User: The target is a SnoaL-like domain-containing protein.

Target sequence: MRWFESSRPSSVTGAPFGDRLPRVLDAFARGDLEEAAGCFSAEAEYREAGAEAVRGREGIAAHFARYAAAGPAWRFEVDEVVRDGDRACVVYRFLVAGGAGEPWRERAGCATVHLDRDGLIAAWREYRG

Starting minibinder: DLLEAAAYIYGEYLRRAGSEELRRILKKAFERFMKKVEELLGREKSPEQREKLSRALRRAVFEFVRELRREAEEAAQ

This is the structural model for those sequences.
């Protein structure tokens, strides 16, 4: 199966406009938390494993700003995406730089994702691997 | 809420600053940020402008956080 046949650029009105799932994954991979926050809907829910939900794009942006300021270097790597329409499961590894001379620490995880009708992320919930 | 996060982050950088020179640099960055916020909040806010304002405030906060981080990293070299 050829790759380019599964992604057809088109002006067809039925295509998901502004689909944010690939965009948010790319933003996380680049560490661009401002762009990532913009991918969430105004009423979105964001939940890290074992944490209280963060609600709304503004709350998510505030959470991401604090995270960007406080943390050591980190990487977000997507291993697999299983998608069915407006829902997806993203299998990822989250890597955190250790202290000097220490190896990177890796946490495997999965996020369930729900997109709204506008292609924005309405829910993102992480589960620890 | 976002402005509260920015103020909290600024406070943490200020507490961790190891020199008065860095503290002065961070304080100037905060003053510029607050001036930008005041300018944004002073604009007329039609429904369309409220979404633009929300985006502009997010941009300003993340730029401020990046500036704080850059200055602290440069001072550590």
């Amino acid at each position: 199966m050829r790759w380019f046949e599964s992604s057809r650029p088109s002006s067809v009105t039925g295509a998901p406009f502004g689909d944010r799932l690939p965009r948010v994954l790319d933003a996380f991979a680049r560490g661009d938390l401002e762009e990532a926050a913009g991918c969430f809907s105004a009423e979105a829910e964001y939940r890290e494993a074992g944490a209280e939900a963060v609600r709304g794009r503004e709350g998510i942006a505030a959470h991401f700003a604090r995270y960007a300021a406080a943390g050591p270097a980190w990487r977000f790597e997507v291993d697999e995406v299983v998608r069915d329409g407006d829902r997806a499961c993203v299998v990822y590894r989250f890597l955190v730089a250790g202290g000097a001379g220490e190896p990177w620490r890796e946490r495997a995880g999965c996020a369930t994702v729900h997109l709204d009708r506008d292609g924005l992320i309405a829910a993102w919930r992480e589960y620890r691997g | 809420d976002l402005l509260e996060a920015a103020a909290y982050i600024y406070g943490e950088y200020l507490r961790r600053a190891g020199s008065e020179e860095l503290r002065r640099i961070l304080k100037k960055a905060f003053e510029r940020f607050m001036k930008k916020v005041e300018e944004l909040l002073g604009r007329e806010k039609s429904p369309e402008q409220r979404e633009k304002l929300s985006r502009a405030l997010r941009r300003a906060v993340f730029e401020f956080v990046r500036e704080l981080r850059r200055e602290a990293e440069e001072a550590a070299q």

All structures and binding outcomes here are computed, and none has been tested by experiment.

What is the expected affinity change for the binder's A5Y variant?

Advisor: A predicted decrease. Binder Ala5, in helix 1, rests against target Ala62, and with tyrosine the complex cannot be placed reliably. The ring may be too large for that space. The starting design remains the reference.

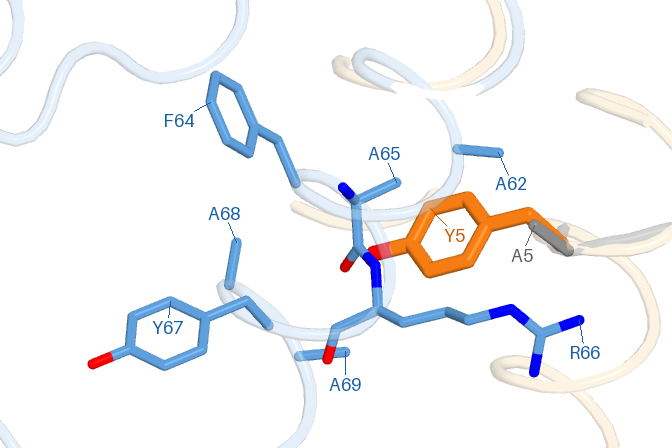
A5Y is overlaid on the earlier pose near target Ala62, Ala65 and Arg66, with the old side chain gray, the new one orange and target residues blue. In every panel, a dashed line is a polar contact in that particular model; only those that persist from model to model count as bonds in the text.

User: Does Y13T/R59W render the binder less effective?

Advisor: Yes, it is predicted to be less effective. Binder Tyr13 lies against target Ala69, while Arg59 in helix 3 touches target Glu34 and forms a salt bridge with it. The variant has no dependable pose. Threonine's shorter reach or tryptophan's bulk and lack of charge could be responsible.

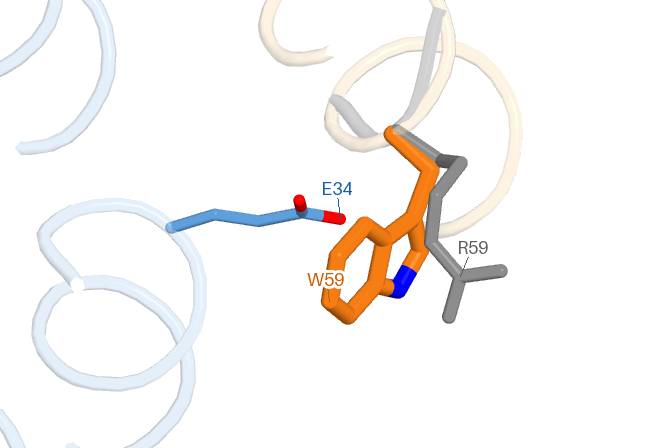
R59W is overlaid on the earlier pose beside target Glu34.

User: Does S54R/F62R make the association less stable?

Advisor: Yes, the modelled association weakens. Binder Ser54 hydrogen-bonds to target Glu58, and Phe62 nestles among target Leu33, Glu34, Ala61, Phe64 and Ala65. The variant's placement is uncertain. Putting a charge into that mostly nonpolar patch is a plausible cause, though the Ser54 substitution may contribute.

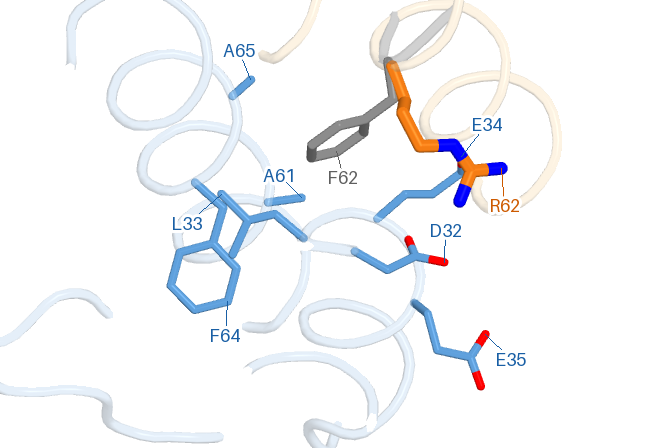
F62R is overlaid on the earlier pose among target Leu33, Glu34, Ala61, Phe64 and Ala65.

User: Is R66K worse at binding than the reference?

Advisor: No, the predictions are comparable. Binder Arg66 forms a salt bridge with target Glu34, whereas lysine keeps the charge but finds no lasting partner. That bridge seems dispensable here, although the reference keeps arginine.

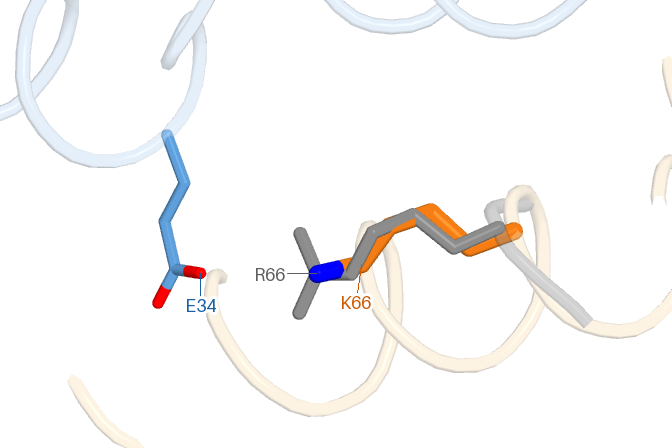
R66K is shown with target Glu34.

User: What affinity change is expected for R69H?

Advisor: A decrease is predicted. Binder Arg69 hydrogen-bonds to the backbone of target Ala68, and the histidine variant yields no trustworthy pose. The shorter side chain may be unable to reach that carbonyl.

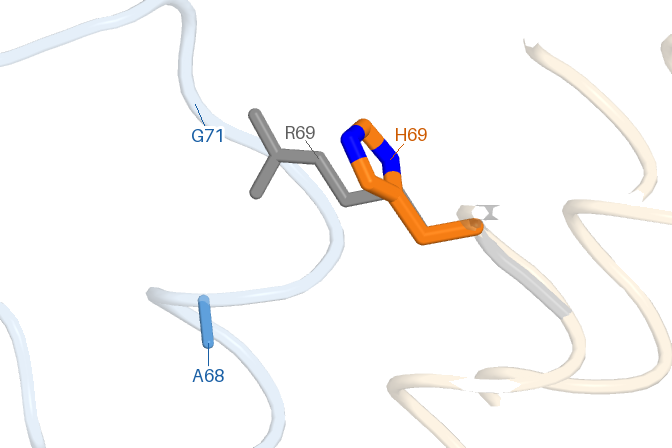
R69H is overlaid on the earlier pose near target Ala68 and Gly71.

User: Does R16K/R58I make the binder less effective?

Advisor: No, it is predicted to be far more effective. Binder position 16 makes no sustained contact with either side chain. Binder Arg58 touches target Arg57 and Ala61 and pairs with Glu58, but also holds its positive charge close to Arg57. Isoleucine lies against all three without that repulsion, which probably explains the gain, though it is not tested alone.

Elsewhere, binder Ser54 packs against target Glu58, binder Arg55 nears the like-charged Arg57, and binder Arg59 loses its bridge to Glu34. Both substitutions enter the reference.

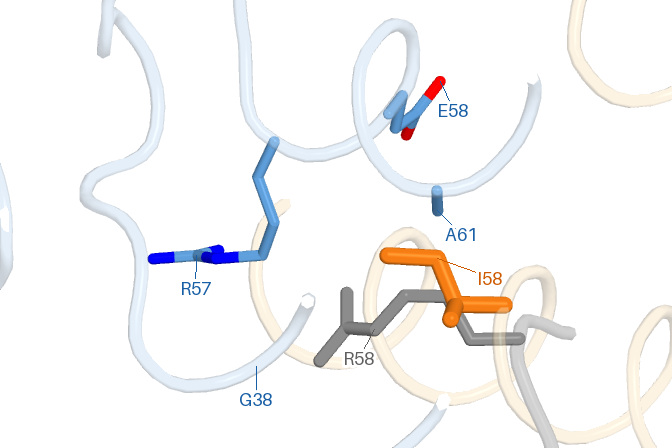
R58I is shown with target Arg57, Glu58 and Ala61.

User: Does F30Y destabilize the association?

Advisor: No, the computed association becomes more stable. Binder position 30, in helix 2, has no persistent target contact before or after, so the contacts do not explain it. Tyr30 is carried forward.

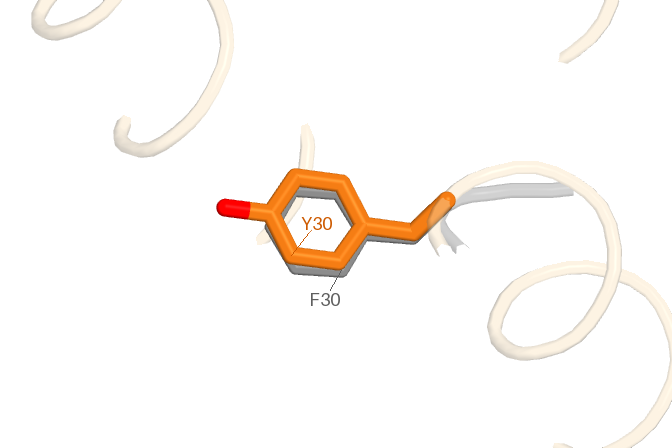
F30Y is shown with no target residue close enough to draw.

User: Is F64L worse at binding than the reference?

Advisor: Yes, far worse in the prediction. Binder Phe64, in helix 3, makes no regular contact with the target, yet leucine leaves the pose unresolved. The ring might support the binder's own fold, but the contacts offer no explanation.

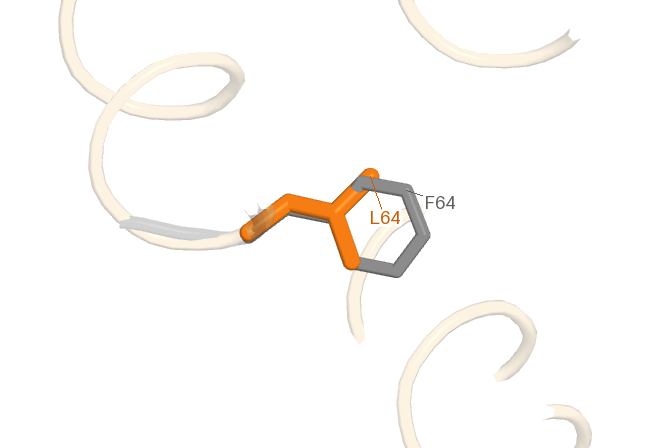
F64L is overlaid on the earlier pose, with no target residue close enough to draw.

User: What is the expected affinity change for Y8W/Q49G?

Advisor: A predicted increase. Binder Tyr8 only grazes target Arg66 in the reference, while tryptophan lies against both Arg66 and Ala70. Binder Ala5 also gains contact with Arg66, and Tyr13 with Ala69. Position 49 engages the target in neither form. The broader ring probably helps by covering more surface, though glycine could contribute indirectly. This variant becomes the reference.

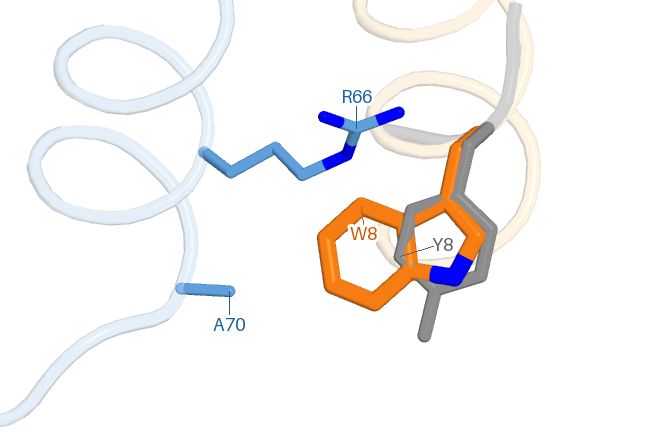
Y8W is shown with target Arg66 and Ala70.

User: Does E4D/G11E render the binder less effective?

Advisor: No, it is modelled as equally effective. Either acid at binder position 4 just brushes target Arg66, and position 11 has no stable contact before or after. Both seem peripheral, and the reference stays.

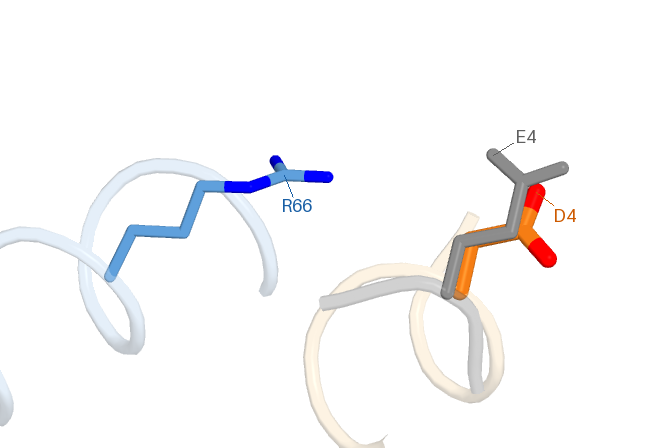
E4D is shown with target Arg66.

User: Does L2V/F62A make the association less stable?

Advisor: Yes, much less stable by prediction. Binder Leu2 covers target Glu58, Ala61 and Ala62, while Phe62 fills the patch around target Leu33 and Phe64. With both shortened, no convincing pose emerges. Lost nonpolar packing is the likely cause, but the two effects cannot be separated.

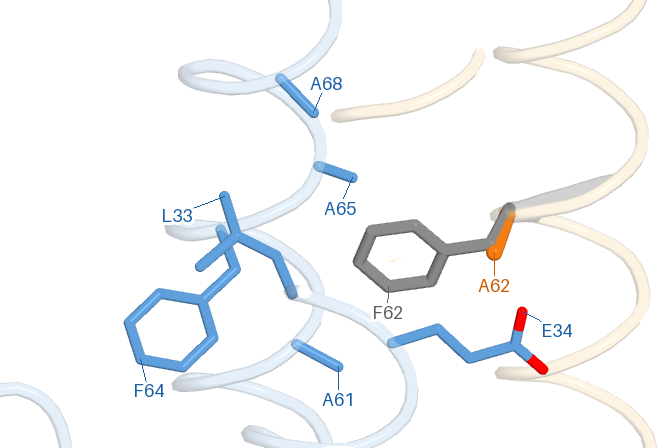
F62A is overlaid on the earlier pose among target Leu33, Glu34, Ala61, Phe64 and Ala65.

User: Is I9V/I58L worse at binding than the reference?

Advisor: Yes, it is predicted to be worse. Binder Ile9 spans target Ala65, Arg66 and Ala69, but valine reaches only Ala69. Leu58 keeps isoleucine's contacts with target Arg57 and Ala61 and adds Glu34 and Ala37. Meanwhile, binder Tyr13 loses its hydrogen bond to the Ala69 backbone, and Val65 loses contact with that residue. The new contacts apparently fail to offset a looser fit around Ala69.

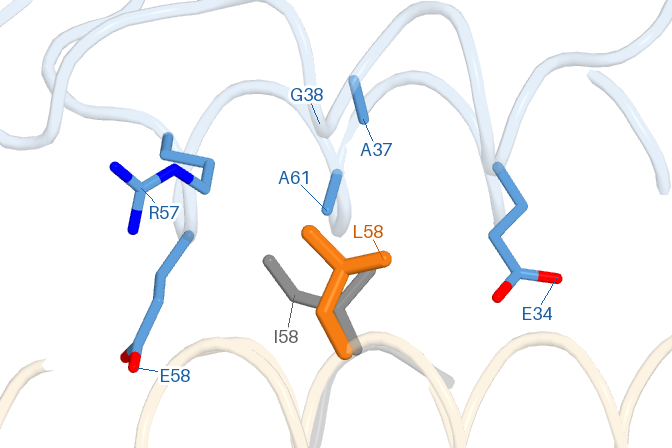
I58L is shown with target Glu34, Ala37, Arg57, Glu58 and Ala61.

User: What affinity change is expected for A5W/R66Q?

Advisor: A large predicted decrease. Binder Ala5 sits against target Ala62 and Arg66, and the binder's own Arg66 pairs with target Glu34. The variant's pose is unreliable. Since lysine gives up that bridge at little cost and tyrosine at position 5 fares poorly, crowding by tryptophan is the stronger suspect. Losing the positive charge may also matter.

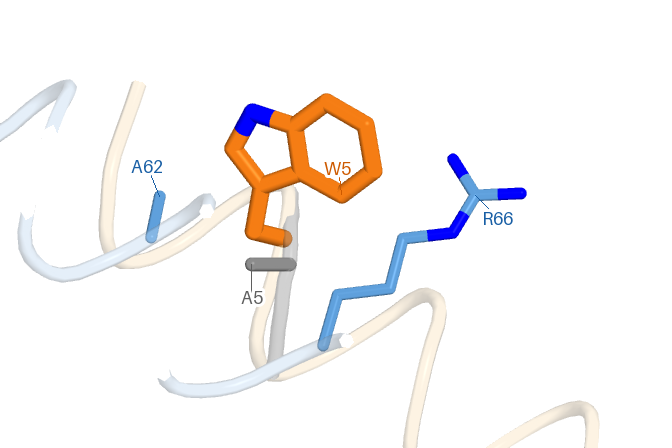
A5W is shown with target Ala62 and Arg66.

User: Does R70E make the binder less effective?

Advisor: Yes, it is computed to be far less effective. Binder Arg70, in helix 3, has no consistent target contact, but reversing its charge leaves the complex without a credible pose. The contacts do not show why.

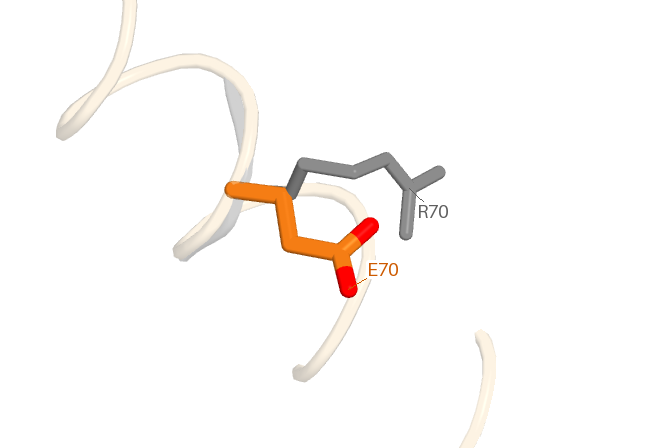
R70E is overlaid on the earlier pose, with no target residue close enough to draw.

User: Does E4Q/A5L destabilize the association?

Advisor: Yes, predicted stability falls. Gln4 gives up the binder glutamate's marginal contact with target Arg66. Leu5 keeps alanine's partners, target Ala62 and Arg66, and adds Ala65. However, binder Trp8 loses its packing against target Ala70, Ile9 against Arg66, and Tyr13 against Ala69. Leucine may wedge helix 1 away, consistent with the other bulky replacements there, though its effect is not isolated.

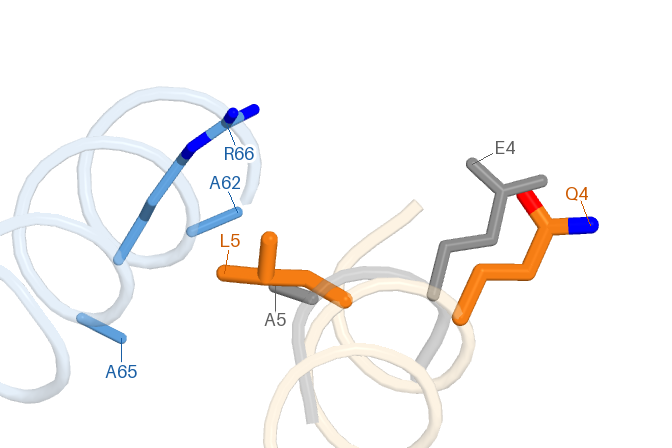
E4Q/A5L is shown with target Ala62, Ala65 and Arg66.

User: Is E51I/I58L worse at binding than the reference?

Advisor: Yes, the prediction is far worse. Binder Glu51 forms a salt bridge with target Arg57, while isoleucine finds no partner. Leu58 retains target Ala61 but loses Arg57. Both holds on that arginine disappear, which probably accounts for the drop, without showing which matters more.

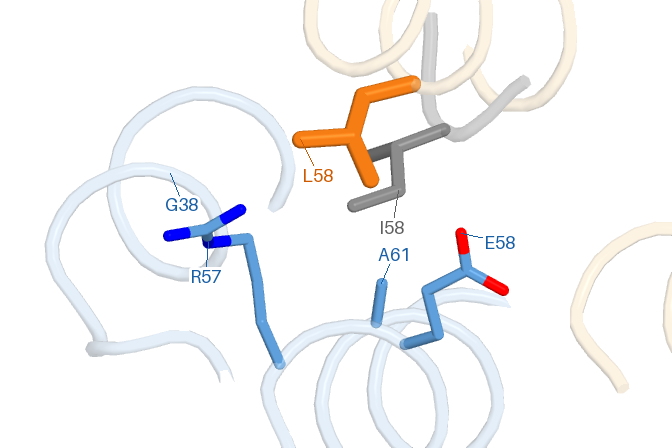
I58L is shown with target Arg57, Glu58 and Ala61.

User: What is the expected affinity change for V61T?

Advisor: None to speak of in the prediction. Binder Val61 and the similarly shaped threonine both only skim target Ala65, so the hydroxyl seems tolerated. The reference keeps valine.

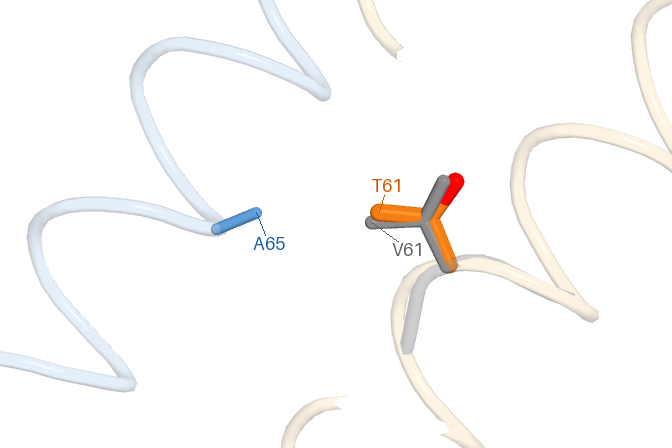
V61T is shown with target Ala65.

User: Which design is best overall, and what does this target want from a binder?

Advisor: The best carries R16K/R58I, F30Y and Y8W/Q49G, and is predicted to bind far better than the start, with a confidently modelled interface.

Its sequence is: DLLEAAAWIYGEYLRKAGSEELRRILKKAYERFMKKVEELLGREKSPEGREKLSRALIRAVFEFVRELRREAEEAAQ

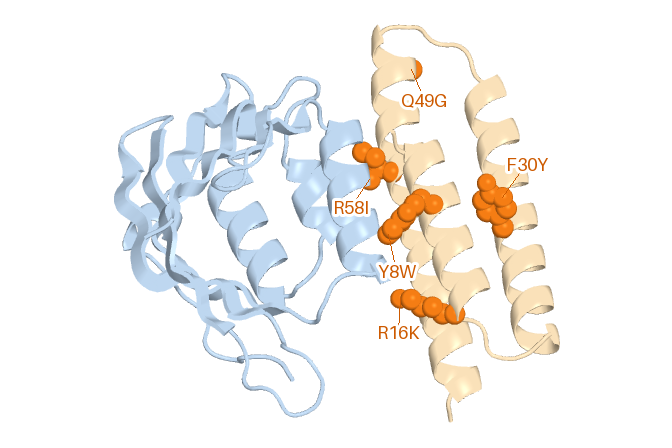
The final complex shows the target in pale blue, the binder in pale orange and side chains that differ from the start as orange spheres.

The predictions favor close nonpolar packing along the target's alanine-rich helix. On binder helix 1, that means Leu2, a small Ala5, a broad Trp8 over target Arg66 and Ala70, and Ile9 and Tyr13 at Ala69. On helix 3, it means Ile58 against target Arg57 and Ala61, Phe62 in the patch by Leu33 and Phe64, and Val65 against Ala68 and Ala69. Around these, they favor an acidic Glu51 facing target Arg57, Ser54 bonding to Glu58, and a long Arg69 reaching the Ala68 backbone. The bridges to target Glu34 appear less important.

They disfavor bulk at binder position 5, arginine or leucine at 58, and a small or charged residue at 62, though much of this evidence comes from paired substitutions. They also favor keeping the binder's Tyr30, Phe64 and Arg70, which matter without any steady hold on the target.